Antibody recognition of a cytochrome c biogenesis protein

Target sequence: MVFGAISFMQNNIAYVSAKAAEQTTRTVQVKGSWVKDMKTFYDPNTNTFHFYMMDDQKTILPVVLAGAKPNNFEIANDVVAKGRYEDGAFQASEVLTKCPSKYQSKTGPQASTQQASSSYN

Starting antibody Fv: VH: QVQLVQSGAEVKKPGSSVKVSCKASGGSFSYNSIHWVRQAPGQGLEWMGIILLSYDEAYYNQRFKGRVTITADESTSTAYMELSSLRSEDTAVYYCARNEGTPEDDIGMTVWGQGTLVTVSS VL: DIVMTQTPLSLSVTPGQPASISCRSSQSALFGKTLSLLHWYLQKPGQSPQLLIYEASNRFSGVPDRFSGSGSGTDFTLKISRVEAEDVGVYYCMQSLQLPYTFGQGTKLEIK

Predicted structure:
Amino acid sequence: MVFGAISFMQNNIAYVSAKAAEQTTRTVQVKGSWVKDMKTFYDPNTNTFHFYMMDDQKTILPVVLAGAKPNNFEIANDVVAKGRYEDGAFQASEVLTKCPSKYQSKTGPQASTQQASSSYN
Amino acid sequence: QVQLVQSGAEVKKPGSSVKVSCKASGGSFSYNSIHWVRQAPGQGLEWMGIILLSYDEAYYNQRFKGRVTITADESTSTAYMELSSLRSEDTAVYYCARNEGTPEDDIGMTVWGQGTLVTVSS
Amino acid sequence: DIVMTQTPLSLSVTPGQPASISCRSSQSALFGKTLSLLHWYLQKPGQSPQLLIYEASNRFSGVPDRFSGSGSGTDFTLKISRVEAEDVGVYYCMQSLQLPYTFGQGTKLEIK
Repeated sequence: MVFGAISFMQNNIAYVSAKAAEQTTRTVQVKGSWVKDMKTFYDPNTNTFHFYMMDDQKTILPVVLAGAKPNNFEIANDVVAKGRYEDGAFQASEVLTKCPSKYQSKTGPQASTQQASSSYN
Repeated sequence: QVQLVQSGAEVKKPGSSVKVSCKASGGSFSYNSIHWVRQAPGQGLEWMGIILLSYDEAYYNQRFKGRVTITADESTSTAYMELSSLRSEDTAVYYCARNEGTPEDDIGMTVWGQGTLVTVSS
Repeated sequence: DIVMTQTPLSLSVTPGQPASISCRSSQSALFGKTLSLLHWYLQKPGQSPQLLIYEASNRFSGVPDRFSGSGSGTDFTLKISRVEAEDVGVYYCMQSLQLPYTFGQGTKLEIK
């Protein structure tokens, strides 16, 4: 159990390093980048997307995302995985992507609303 | 079609360093990784580390961290493994290896170099 | 680190007979619920290792169909339905779920 402050942080899940994520059972967030040189895989039978990410400490973390490959995943500068570590991999309920500014659409007003949440600041 | 060709055998004294080269041909050097694996005489395979060529970042088996450095030179399509502070226990055949497909189809080490014997003797 | 344990460490087989090699990992090699990142390599005498089976059960290109892999999670088996003289060598399992990648101790296959 973490301190009672967790109940007051319900809208702001803590950011932790990949190594710290491996040591807790809490839902946390890990920021890093997709490791494009390592395995990716989508399993249609379980609707899960599998990839590796590295955090700013250069720790490599295997990630299992519930759902399909995120939009803009392949061009993203950064990803944030929200989930918890279990069974040798980070079990993510969502992944947010931040794309390079030159690839982010600024066409603006007609952008699809479904893709608005795929990026973070 | 992808080939990995390693530098020749070396005889080294304890305390010195060795740098083994691994030249890739017949496929893209970028967007892939190069592994290093060693095998002491009569022993099993031991994974030493990987270089992620897209990032020029190396990751090491902690057993070797501090003594091993893995680098790459994209202009010559060559990866290097340098092992310092050599001991007699470092006598082994050193292999480089890579996946010959795309990273999405990464199934491990499908292409291996011929091996480089490094002998450490006083 | 994930420890890979092979049994037996050596076996001697009459040509034409089956062989079976077990590999157990100290923690699951599953990436998700269905994909086991467990692979089998053969090192023939005097040669570099070569991939036989990837992701527990898939034969690599050019590998004869007498080789098969099975298992998931922590327990894996390599089977050779009819051993031939060319199958002599040392067989290794390896996990690629987590760094560092780790090999089993190897199983030496000999022909009687």

The target is a cytochrome c biogenesis protein from the FCB group of bacteria, or possibly one domain of it. Numbering runs sequentially along each chain. Antibody residues are marked heavy or light, and all others belong to the target.

In the starting complex, CDR-H2 surrounds Asp37 and reaches Lys58 and Ile60. CDR-L1 lies against a strand surface that includes Phe41, His50, Tyr52 and Pro62, while CDR-L3 meets Tyr52 and Ile60. All structures and effects on binding described here come from calculation, with no experimental measurement behind them.

1. Light Leu99Tyr replaces a CDR-L3 leucine that rests against Ile60. The substitution is predicted to weaken binding, so the starting design remains the reference. Tyrosine keeps Ile60 and reaches Met38, but heavy Leu52 loses Met38, and CDR-L3 loses hydrogen bonds to Tyr52 and Tyr85. The larger ring probably displaces its neighbors.

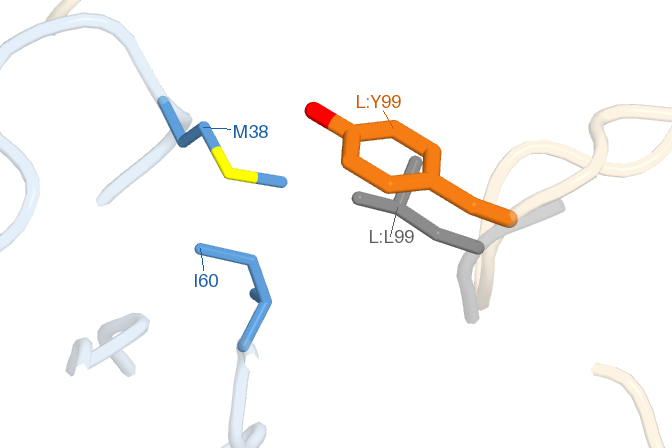
Light Leu99Tyr beside Met38 and Ile60, with the old side chain gray, the new one orange and target residues blue. In every panel, a dashed line is a polar contact in that particular model; some don't hold up in repeat predictions, and the text doesn't count them.

2. Heavy Ser33Phe in CDR-H1 is paired with heavy Glu104Pro in CDR-H3. The serine grazes Asp37, and the glutamate grazes Lys39 and Thr40. The calculation strongly disfavors the pair, and both are dropped. No reliable bound structure emerges, so neither substitution can be singled out.

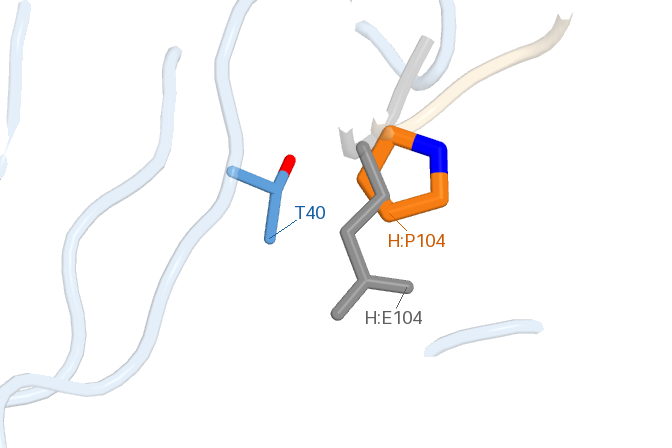
Heavy Glu104Pro with target Thr40.

3. Heavy Glu100Pro changes a CDR-H3 residue with no persistent target contact. The modelled interface improves, and this variant becomes the reference. Proline makes no lasting contact either, but heavy Pro103 trades Asp37 for packing and a backbone hydrogen bond with Thr40, while light Gln98 loses its bonds to Tyr85 and Gly88. By restricting the backbone, proline may shape the loop to meet Thr40.

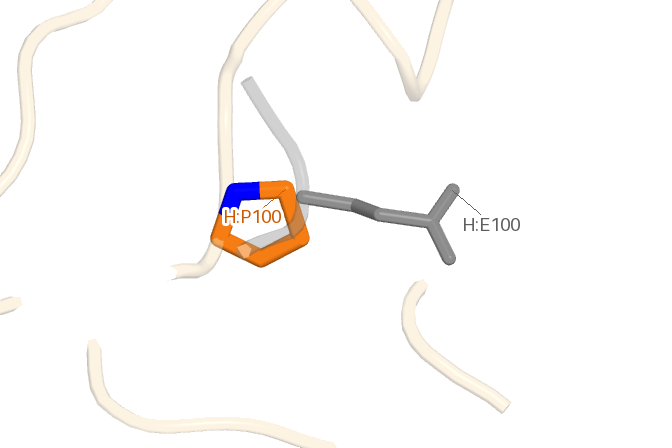
Heavy Glu100Pro, with no target residue near enough to show.

4. Light Gly32Phe adds a ring where CDR-L1 only brushes His50 and Val64. Predicted binding weakens sharply, and glycine stays. The ring contacts Phe41 and His50, and light Lys33 gains a salt bridge to Asp87, but light Phe31 loses its backbone bond to His50 and its packing against Phe51. The added bulk seems to unseat the adjacent aromatic residue.

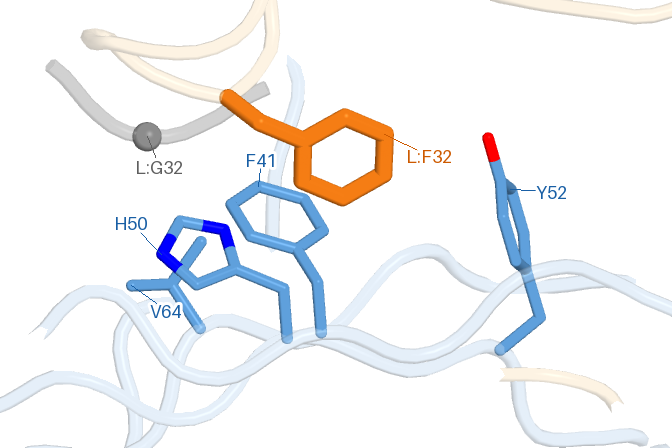
Light Gly32Phe among target Phe41, His50, Tyr52 and Val64.

5. Heavy Ser33Phe now appears alone, replacing the serine at the edge of Asp37. The calculation disfavors it, and the reference stands. Phenylalanine lies against Asp37 and Met38, while CDR-H2 gives up contacts with Lys36, Asp37 and Lys58, suggesting that the loops compete for space. The larger penalty in variant 2 may reflect heavy Glu104Pro, although the reference has since changed.

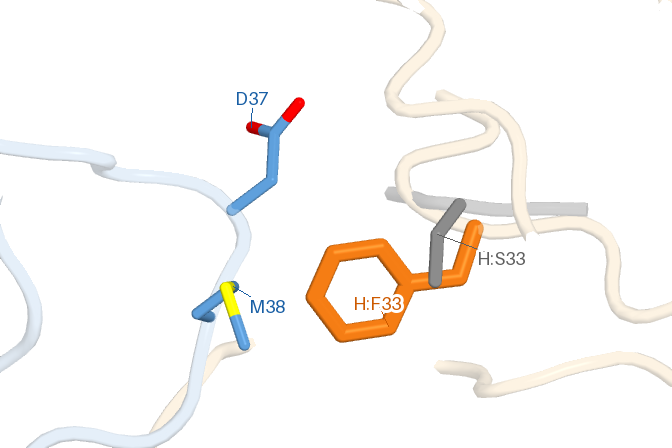
Heavy Ser33Phe with target Asp37 and Met38.

6. Heavy Leu52Asn puts an amide in place of a CDR-H2 leucine that covers Asp37 and Met38. The modelled interface deteriorates severely, and leucine is retained. Asparagine hydrogen-bonds to Asp37, but the antibody shifts, and heavy Leu53 and heavy Ser54 lose their backbone bonds to that residue. Nonpolar packing here probably holds the loop in register.

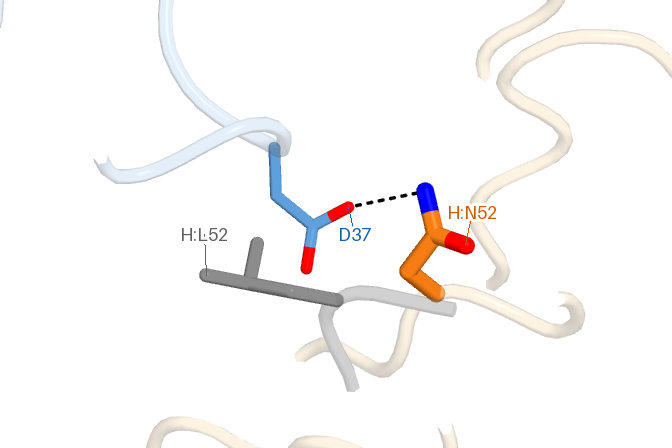
Heavy Leu52Asn at target Asp37, with the previous antibody superimposed on the new pose.

7. Heavy Tyr31Asn removes a CDR-H1 ring in glancing contact with Lys36 and Asp37. Predicted binding is essentially unchanged, and the reference keeps tyrosine. Asparagine skims the same residues, which suggests that the ring contributes little in this setting.

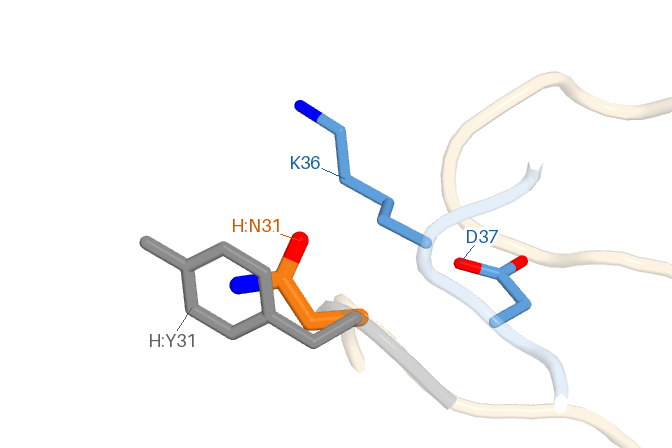
Heavy Tyr31Asn near target Lys36 and Asp37.

8. Light Gly32Lys introduces a long, charged side chain at the glycine bordering His50 and Val64. It is heavily disfavored by the calculation and set aside. The complex cannot be modelled with confidence, so crowding is only a plausible explanation.

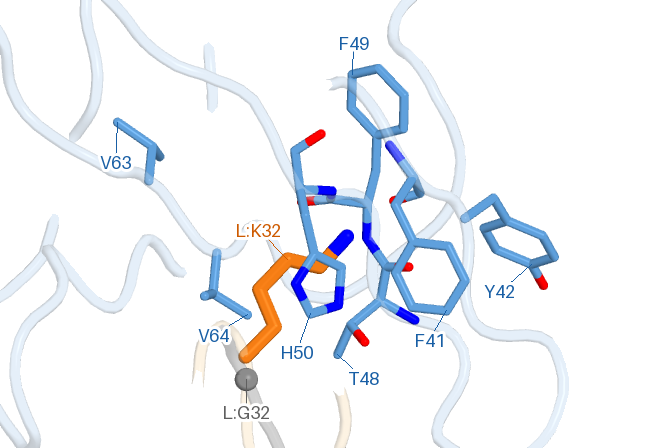
Light Gly32Lys overlaid on the reference pose, among target residues including Phe41, His50, Val63 and Val64.

9. Heavy Asp105Thr accompanies light Phe31Trp. The CDR-H3 aspartate has no stable target contact, whereas the CDR-L1 phenylalanine touches His50, Phe51, Tyr52, Pro62 and Val64. Together they are predicted to strengthen binding, and both enter the reference. Tryptophan keeps most of that packing, adds Lys39 and hydrogen-bonds to the Val63 backbone, as its indole NH allows. Threonine stays out of steady contact, but nearby heavy Glu104 gains a bond to Thr40. Tryptophan offers the more direct explanation, though the two effects cannot be separated.

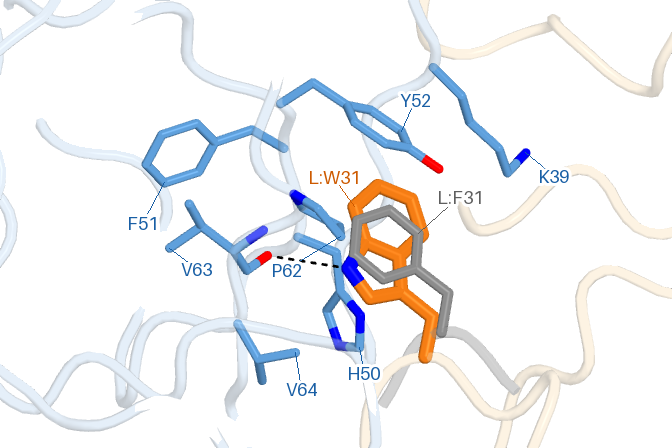
Light Phe31Trp with target Lys39, His50 to Tyr52, and Pro62 to Val64.

10. Light Gly32Tyr places a phenol where glycine lightly touches His50 and Val64, now beside light Trp31. Computed binding is much weaker, and the substitution is discarded. There is no dependable structure to interpret, but the result again fits a shortage of room.

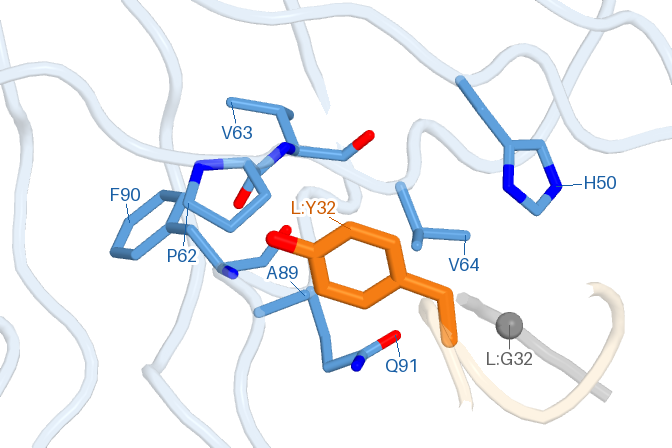
Light Gly32Tyr overlaid on the reference pose, with target residues including His50, Pro62, Val64 and Phe90.

11. Light Leu97Ile alters a CDR-L3 residue that leans on Pro62 and bonds to Tyr52 through its backbone. The modelled interface deteriorates, leaving the reference unchanged. Isoleucine preserves the Tyr52 bond but loses Pro62, and light Gln98 loses its bond to Gly88. Branching nearer the backbone probably shortens its useful reach.

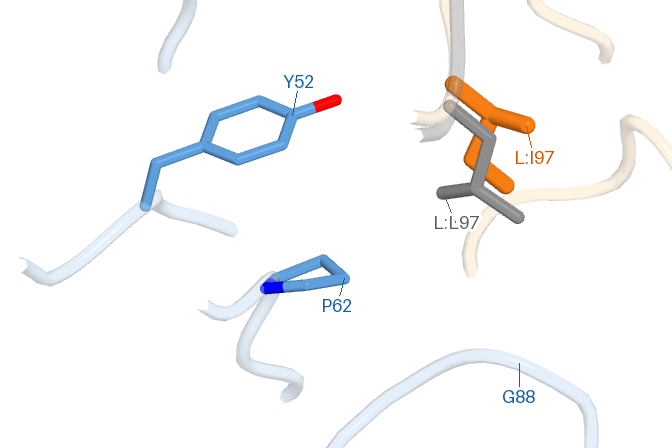
Light Leu97Ile with target Tyr52, Pro62 and Gly88.

12. Light Leu97Phe exchanges the same leucine, in contact with Tyr52 and Pro62, for an aromatic residue. The calculation favors this variant, which becomes the reference. Phenylalanine retains both contacts and extends to Gly88. Its broad face appears to outweigh the loss of backbone bonds from light Trp31 to His50 and from light Ser96 to Tyr52.

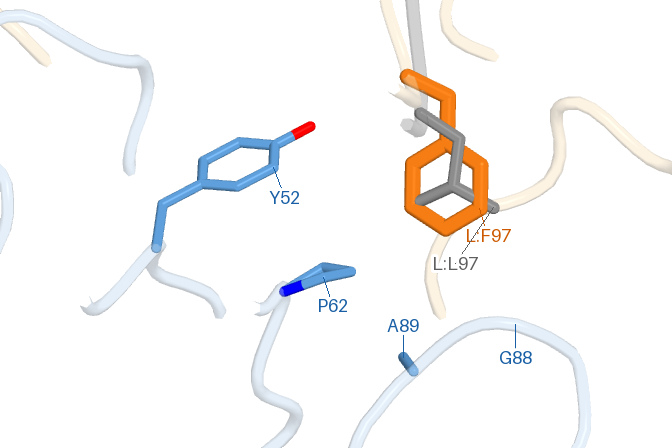
Light Leu97Phe with target Tyr52, Pro62, Gly88 and Ala89.

13. Light Gly32Ser adds a small polar side chain at the fringe of His50 and Val64. It is predicted to weaken binding greatly and is not kept. Serine bonds to Asp43, but light Trp31 loses its bond to Val63, and light Leu35 and heavy Asp106 lose packing against Lys39. Since even serine is costly, the loop may need glycine's backbone freedom as well as its small size.

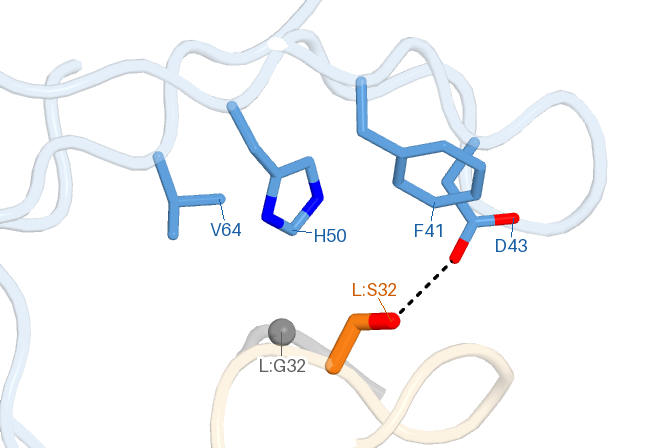
Light Gly32Ser with target Phe41, Asp43, His50 and Val64.

14. Heavy Leu53Asn changes a CDR-H2 residue that engages Asp37 through its backbone. Predicted binding weakens, so leucine remains. The Asp37 bond survives and heavy Glu57 gains a salt bridge to Lys58, yet heavy Tyr55 loses its bond to Lys36 and heavy Tyr59 disengages from Lys58. The residue's own contacts do not explain the result; leucine may support the loop's shape.

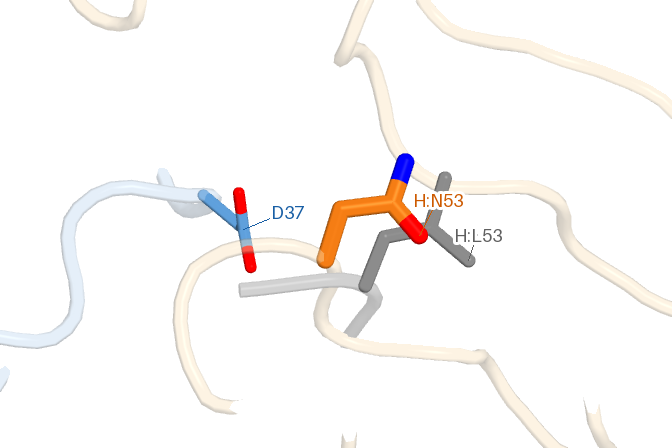
Heavy Leu53Asn beside target Asp37.

Variant 12 is the best of the series, and the calculation strongly favors it over the start. It carries heavy Glu100Pro, heavy Asp105Thr, light Phe31Trp and light Leu97Phe, and its interface is modelled with confidence.

Final antibody Fv: VH: QVQLVQSGAEVKKPGSSVKVSCKASGGSFSYNSIHWVRQAPGQGLEWMGIILLSYDEAYYNQRFKGRVTITADESTSTAYMELSSLRSEDTAVYYCARNPGTPETDIGMTVWGQGTLVTVSS VL: DIVMTQTPLSLSVTPGQPASISCRSSQSALWGKTLSLLHWYLQKPGQSPQLLIYEASNRFSGVPDRFSGSGSGTDFTLKISRVEAEDVGVYYCMQSFQLPYTFGQGTKLEIK

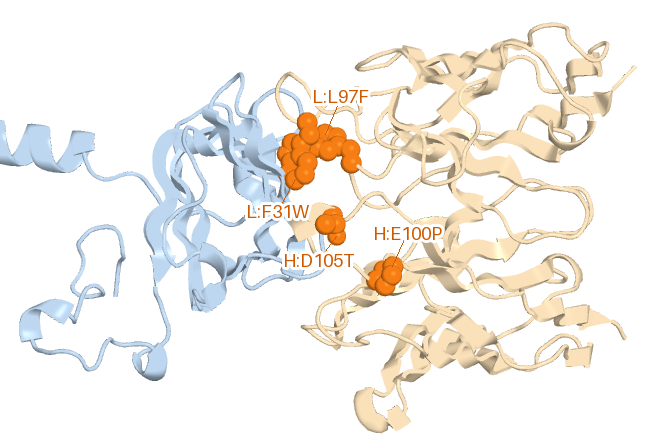
The final complex, with the target pale blue, the antibody pale orange and side chains that differ from the start as orange spheres.

Against this target, the predictions favor aromatic coverage of the surface around Tyr52 and Pro62. Phenylalanine suits light 97, and tryptophan at light 31 adds a hydrogen bond, although it is assessed only alongside heavy Thr105. At Asp37 they favor a CDR-H2 backbone positioned for hydrogen bonding, with leucine at heavy 52 and 53 and tyrosine contacts from heavy 55 and 59 nearby. Proline at heavy 100 appears to help CDR-H3 meet Thr40, while light Glu55 supplies a countercharge for Lys39.

The predictions disfavor every tested replacement of light Gly32, aromatic bulk at heavy 33 or light 99, isoleucine at light 97, and asparagine at heavy 52 or 53. Several of these make new contacts while disturbing existing ones, so each substitution is best judged by what happens across the whole modelled interface.